Side-chain changes in a minibinder for a PqqD family protein

The target is a PqqD family protein from Streptomycetaceae.

Target sequence: MREDEEMWTRVRPVSGVTGSVGAGGTLELRRDATGARWTGGASAAAMWIALQQHGWRLDATAIDLGRAWGMDPLLVRVALGRWVDELLEQGVVEDASEPCLRNNPPGGLSEQS

Starting binder sequence: SILDYLIRKKNPSPEFLKKLEKLLKEAEKEGDAEKIIEMSRKFRKENPLSPNEFQVLFLGVYLILEKKSRKAAREYADEMYEFNKERYGLQ

In silico complex, binder last:
């Protein structure tokens, strides 16, 4: 049986980038070596935390956020994808997508942070 | 997949799902992201869609585009957000 190519969109923080939630629930991302900073509001903080909780996999993250926010999973998945695309463009995260391997355990290690 | 999740929530007609499956299979084989977007537009023009069916189409095509070209996926999402807001009241 040949595994069909199913790509789980997944990212990981670029080495040396850290995230924290500041006062008021805002997100701060920082490149440790340069001190470069990026900020986001409460939604960005929630997305960052949820990505970490779900192994940086966008589909699982969007399902969880949709349930938590009572929002349409379409809207959440697209918003998450667009936000992650900005992070990719800024060099904050990098593509870590992998084929869907049905025998990989949830939370299993490939290049996870 | 999140598409399967959305299909279960939105419960589109079996007729729509059959046509959608054909569209998505053809879109996966298409190497030109702009042609994929045009295939989606043609599908919308040729098939009356409920709001729920539109959303399933939107996500299905978006995910294919995202794999092929993040730029094209952004453009498609912009187009679909504007259409969705105007037609279905998502502001």

All structures and effects on binding here are computed from a model's assessment of the interface, not measured.

What does I2V+R74A+D78L do to the starting design? In the binder's first helix, Ile2 lies against target Asp59, Ile63, Pro73 and Arg77. In its fifth, Arg74 forms salt bridges with target Asp85 and Glu89, and Asp78 with target Arg82.

The variant is far less likely to bind, by the model, and the start remains the current lead. No reliable placement on the target emerges. Removing both charged side chains is a plausible cause, though the three changes cannot be separated.

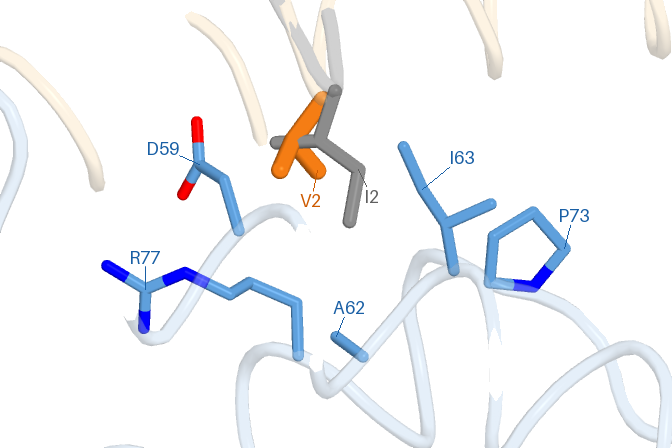
I2V laid onto the earlier pose, with the old side chain gray, the new one orange, and target residues including Asp59, Ile63 and Pro73 blue. Here and below, any dashes link polar atoms that lie close in one sampled model; a bond that most other predictions lack is treated as absent in the text.

What about K67R alone? Lys67, in the binder's fourth helix, rests against Met7 in a target loop.

This step comes out far ahead in the prediction, and K67R is carried forward. Arg67 still touches target Met7. Its broad, flat guanidinium group may fit methionine better, but the contacts do not explain so large a gain.

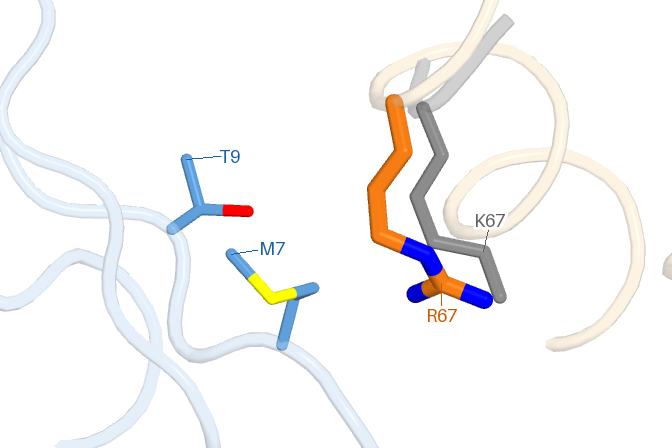
K67R beside target Met7 and Thr9.

How does R70H+R74Y+Q91A fare? In the current lead, fifth-helix Arg70 touches target Asp85 and Leu88 and pairs with Asp95. Binder Arg74 pairs with target Asp85 and makes a backbone hydrogen bond with Arg82. The binder's terminal Gln91 has no lasting contact.

The prediction puts it far behind. The binder sits differently, with His70 hydrogen bonding to target Glu86, Tyr74 against target Trp83 and Glu86, and Ala91 free. The arginines probably help locate the helix on the target's acidic patch.

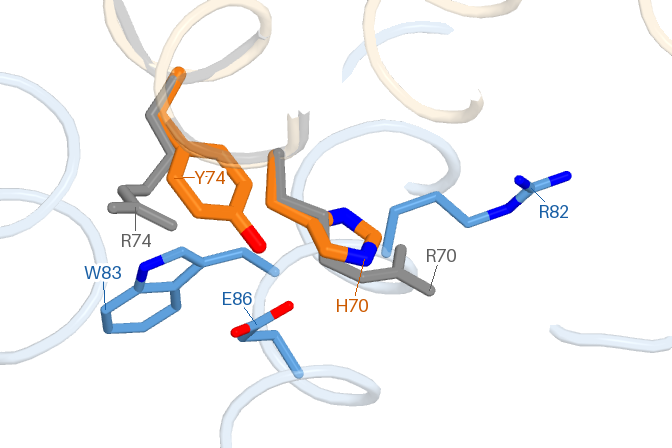
R70H+R74Y near target Arg82, Trp83 and Glu86, with the old binder laid onto the new pose.

What follows from Y5R+Q55R+Q91Y? The binder's first-helix Tyr5 covers target Ile63 and Pro73, its fourth-helix Gln55 touches target Leu74, and its Gln91 has no regular partner.

The set is predicted to be very harmful, and the model cannot settle on a pose. Two new arginines may be poorly suited to this nonpolar surface, although no single change can be blamed.

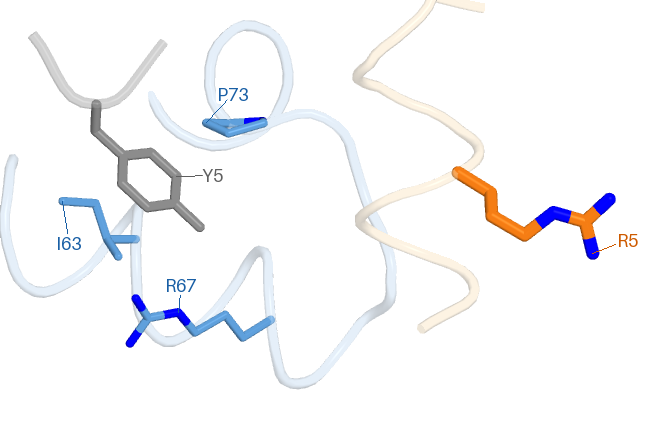
Y5R laid onto the earlier pose, near target Ile63, Arg67 and Pro73.

Does K9F make a difference? Lys9, at the end of the binder's first helix, leans on target Pro73.

By the model, binding becomes much less likely. Phe9 makes no consistent contact and binder Ile2 loses target Pro73, although binder Leu6 gains target Leu74. A rigid ring may be unable to lie where the flexible lysine does, disturbing the helix's fit.

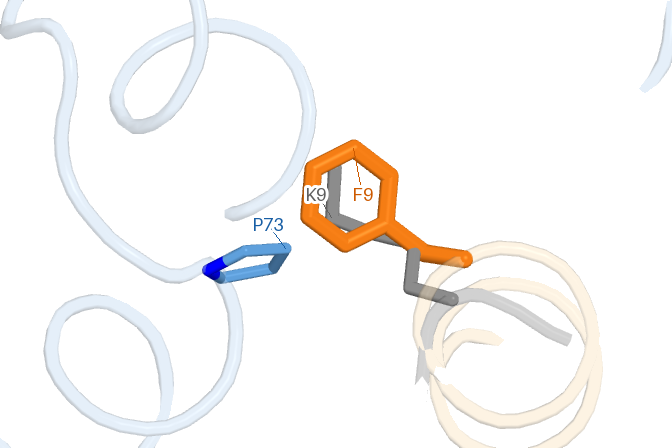
K9F beside target Pro73.

Where does I2V+L59A+Y62F land? Binder Ile2 sits among target Asp59, Ile63, Pro73 and Arg77. On the fourth helix, Leu59 meets target Leu74 and Arg77, and Tyr62 meets target Val78.

It lands far behind the current lead in the prediction. Val2 keeps target Asp59 and Arg77 but trades Ile63 and Pro73 for Leu74. Ala59 reaches only target Leu74, while Phe62 keeps Val78. Elsewhere, binder Gln55, Leu63 and Arg70 lose contacts as Arg74 and Ala77 gain some. The smaller side chains probably loosen the packing around target Pro73 and Arg77.

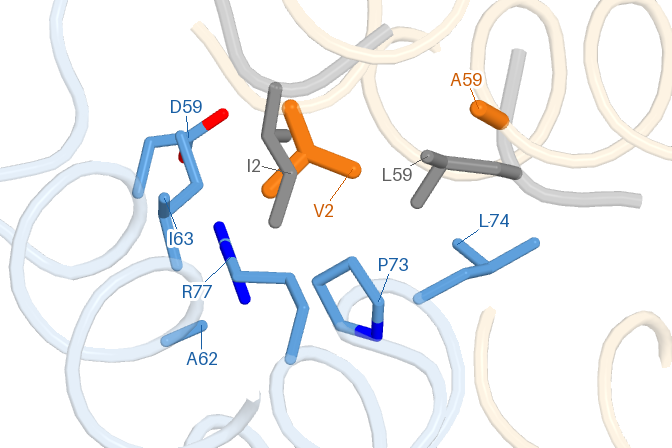
I2V+L59A among target Asp59, Ile63, Pro73, Leu74 and Arg77.

What happens with L6M+P12V+Q55D? The binder's first-helix Leu6 touches target Pro73, its loop residue Pro12 has no lasting contact, and its Gln55 lies against target Leu74.

The combination is predicted to be helpful, and all three changes join K67R in the current lead. Met6 spans target Pro73 and Leu74, binder Tyr88 also reaches Leu74, and Val12 stays free. Asp55 keeps the Leu74 contact but sits near target Asp72, a normally unfavorable meeting of like charges. Fuller coverage of Leu74 may explain the gain, but no change is tested alone.

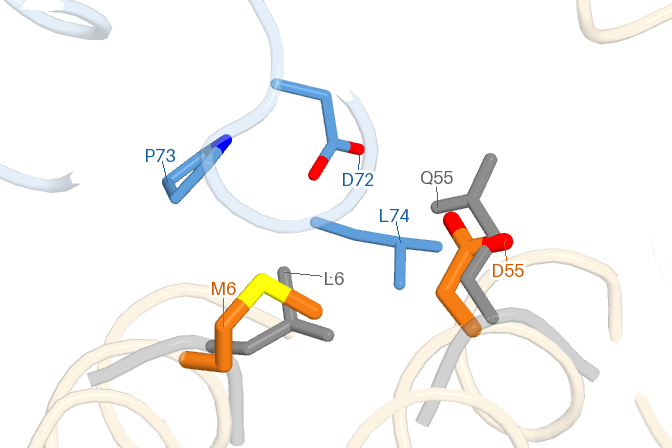
L6M+Q55D beside target Asp72, Pro73 and Leu74.

How does the model treat I2K+F58I+R74N? Binder Ile2 occupies its site by target Ile63 and Pro73, and fourth-helix Phe58 covers target Leu74 and Val78. Binder Arg74 engages target Arg82, Asp85 and Glu89.

It finds the variant far less likely to bind and gives no dependable pose. A charge in a partly nonpolar site, a lost aromatic ring and lost salt bridges could each contribute.

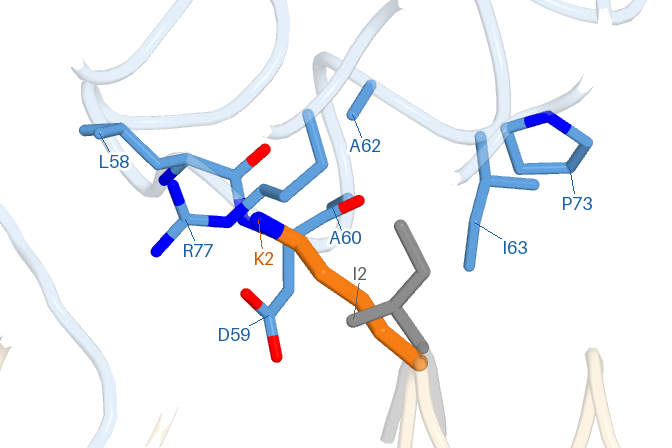
I2K laid onto the earlier pose, near target Asp59, Ile63, Pro73 and Arg77.

And I2L+S69N+R74H? Binder Ile2 again starts beside target Ile63 and Pro73, and binder Arg74 pairs with target Asp85 and Glu89. Ser69, in a binder loop, has no regular partner.

This set comes out far behind in the prediction. The binder adopts another pose, with Leu2 on target Leu74, His74 on target Trp83 and Glu86, and Asn69 unengaged. The resemblance to the Tyr74 variant suggests that a largely neutral ring cannot replace arginine's charge pairing.

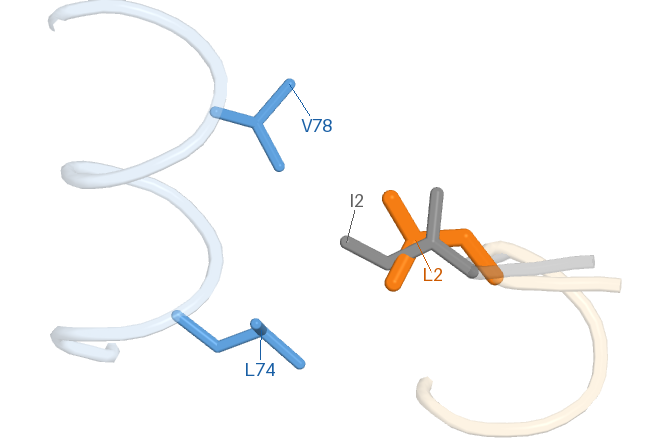
I2L near target Leu74 and Val78, with the old binder laid onto the new pose.

What is the effect of D4W+D55T+Y81Q? The binder's first-helix Asp4 makes no consistent contact, its Asp55 touches target Leu74 near Asp72, and its fifth-helix Tyr81 covers target Leu75 and Val78.

Together they are predicted to be very harmful. The pose shifts: Thr55 touches target Leu74 and Leu75, Gln81 hydrogen bonds to target Arg82, and Trp4 finds no partner. Despite some new contacts elsewhere, binder Ile2 and Tyr5 leave target Pro73, and binder Phe58 leaves Leu74. Losing the ring at 81 may cost more than relieving the like charges returns.

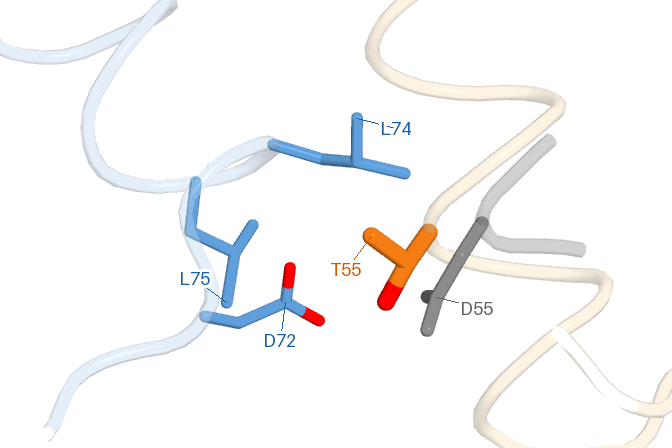
D55T beside target Asp72, Leu74 and Leu75.

Does L3A matter? Leu3, in the binder's first helix, has no lasting contact with the target.

The variant is much less likely to bind, by the model. Ala3 is also unengaged, yet binder Arg74 loses its backbone hydrogen bond with target Arg82, and binder Tyr88 loses target Leu74. Local contacts offer no explanation; leucine may support the binder's own fold.

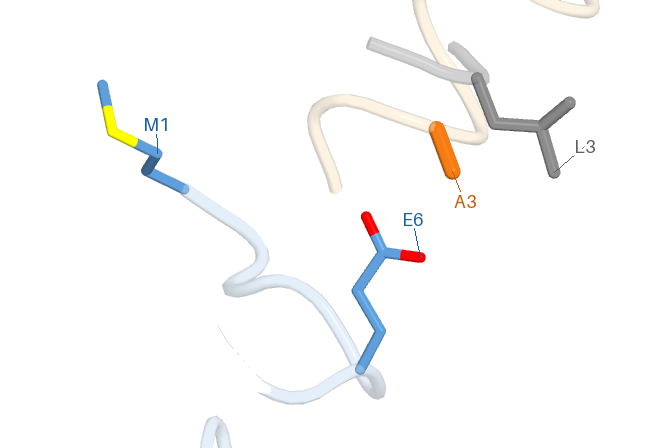
L3A near target Met1 and Glu6.

What does A77V bring? Ala77, on the binder's fifth helix, only grazes target Val78 and Arg82.

It is predicted to be harmless but no real help, so it is not kept. Val77 sits more fully against both residues, while binder Tyr81 loses target Val78. One contact may simply be replacing another.

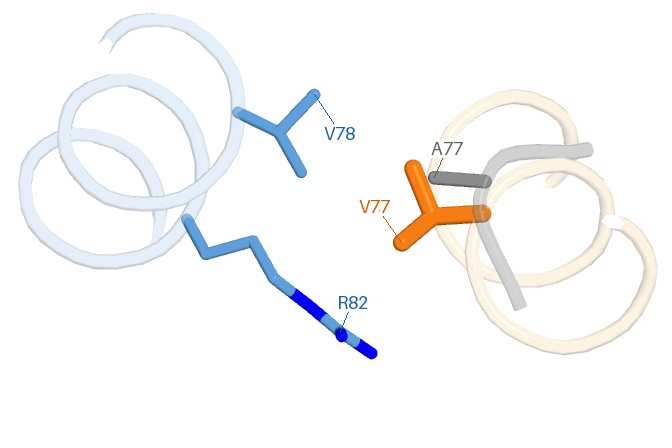
A77V beside target Val78 and Arg82.

How does I2V+E66L+D78E compare? Binder Ile2 lies by target Ile63 and Pro73. The binder's fourth-helix Glu66 hydrogen bonds to target Thr9 and pairs with Arg77, while binder Asp78 pairs with target Arg82.

It falls far behind in the prediction, with no trustworthy pose. Leucine cannot make the polar bonds of Glu66, a likely cost, but the shorter Val2 and longer Glu78 may share the blame.

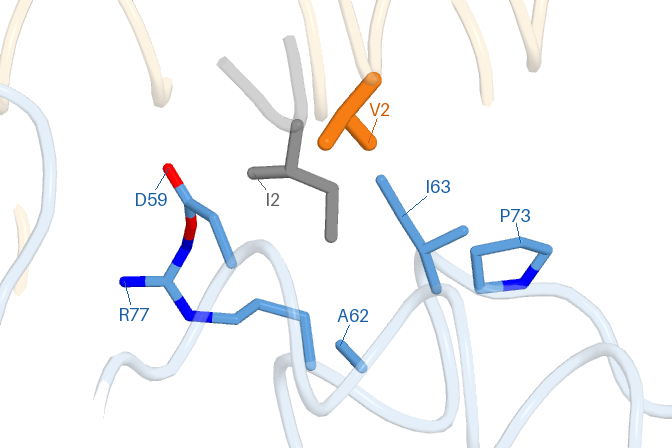
I2V with target Asp59, Ile63, Pro73 and Arg77.

What comes of S1H+L3K+L20Y? The binder's Ser1 hydrogen bonds to target Glu6, while its Leu3 and second-helix Leu20 have no regular target partners.

The model makes this variant less likely to bind. His1 keeps the hydrogen bond and rests against target Glu6 and Trp8, Lys3 forms a salt bridge with Glu6, and Tyr20 stays free. However, binder Glu66 loses its bond to target Thr9. The added contacts may not repay that loss or the replacement of leucines that could support the fold.

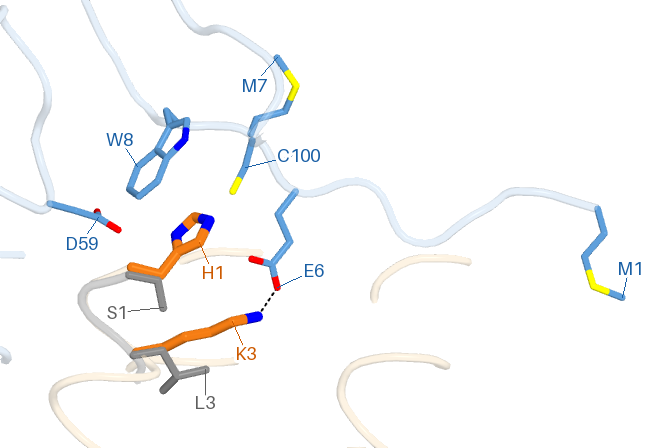
S1H+L3K near target Glu6, Met7 and Trp8.

Does D4H alter anything? Binder Asp4 sits in the first helix without a consistent target contact.

The prediction is about level with the current lead, which stays. His4 finds no partner either, suggesting that the negative charge here matters little.

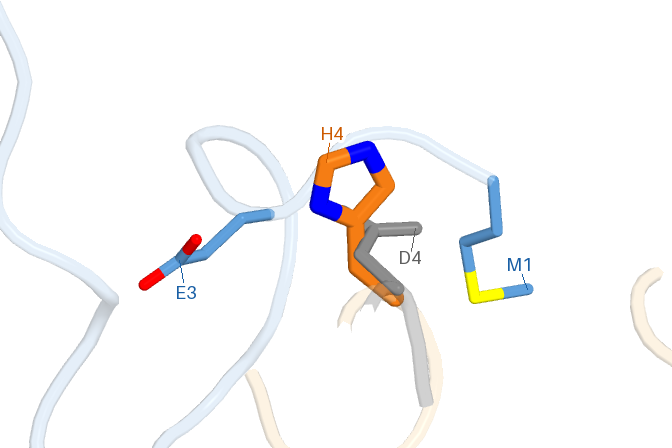
D4H near target Met1 and Glu3.

What about L24R+Y81F+Y88F? The binder's second-helix Leu24 makes no lasting contact. On its fifth helix, Tyr81 covers target Leu75 and Val78, and Tyr88 covers target Leu74 and Leu75.

The step comes out about even in the prediction and is not carried forward. Both phenylalanines keep those contacts, Arg24 stays free, and binder Arg70 gains a salt bridge with target Asp95. The rings, more than their hydroxyls, appear to do the work.

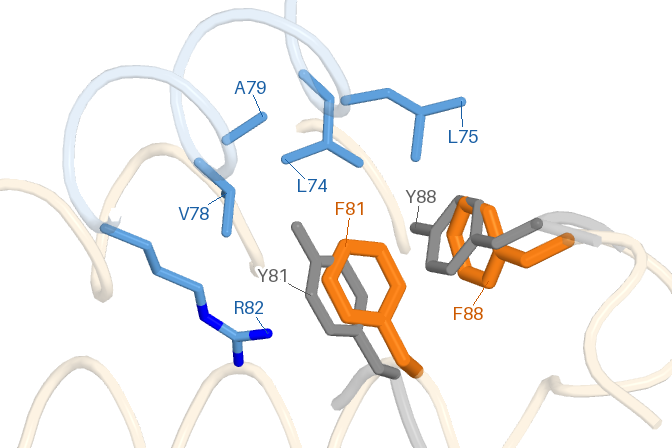
Y81F+Y88F beside target Leu74, Leu75 and Val78.

The best design overall carries L6M+P12V+Q55D+K67R. It is far more likely to bind than the start, by the model, and its interface is predicted with confidence.

Final binder sequence: SILDYMIRKKNVSPEFLKKLEKLLKEAEKEGDAEKIIEMSRKFRKENPLSPNEFDVLFLGVYLILERKSRKAAREYADEMYEFNKERYGLQ

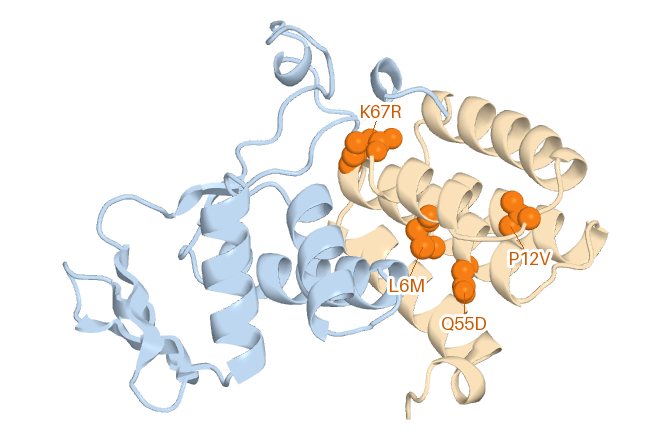
The final complex, with the target pale blue, the binder pale orange, and side chains that differ from the start as orange spheres.

What does this target want from a binder? The predictions favor nonpolar cover over target Ile63, Pro73, Leu74, Leu75 and Val78. The binder supplies it through Ile2, Tyr5, Met6, Phe58, Leu59 and Tyr62, plus aromatic rings at 81 and 88, where tyrosine and phenylalanine fare alike. Around that patch they favor complementary charges: binder Glu66 and Asp78 facing target Arg77 and Arg82, binder Lys10 facing target Asp72, and binder Arg70 and Arg74 facing the acidic patch at target Asp85 and Glu89. Arginine at binder position 67, against target Met7, is the only predicted gain traced to a single change.

The predictions argue against K9F and L3A, each very costly alone, while A77V and D4H make little difference. They also favor leaving binder Ile2 and Arg74 in place, since every variant replacing either falls far behind, though always alongside other changes. With the same caution, they disfavor shrinking the binder's nonpolar side chains at 58 and 59, putting strongly polar ones at 5 or 81, or removing the acids at 66 and 78.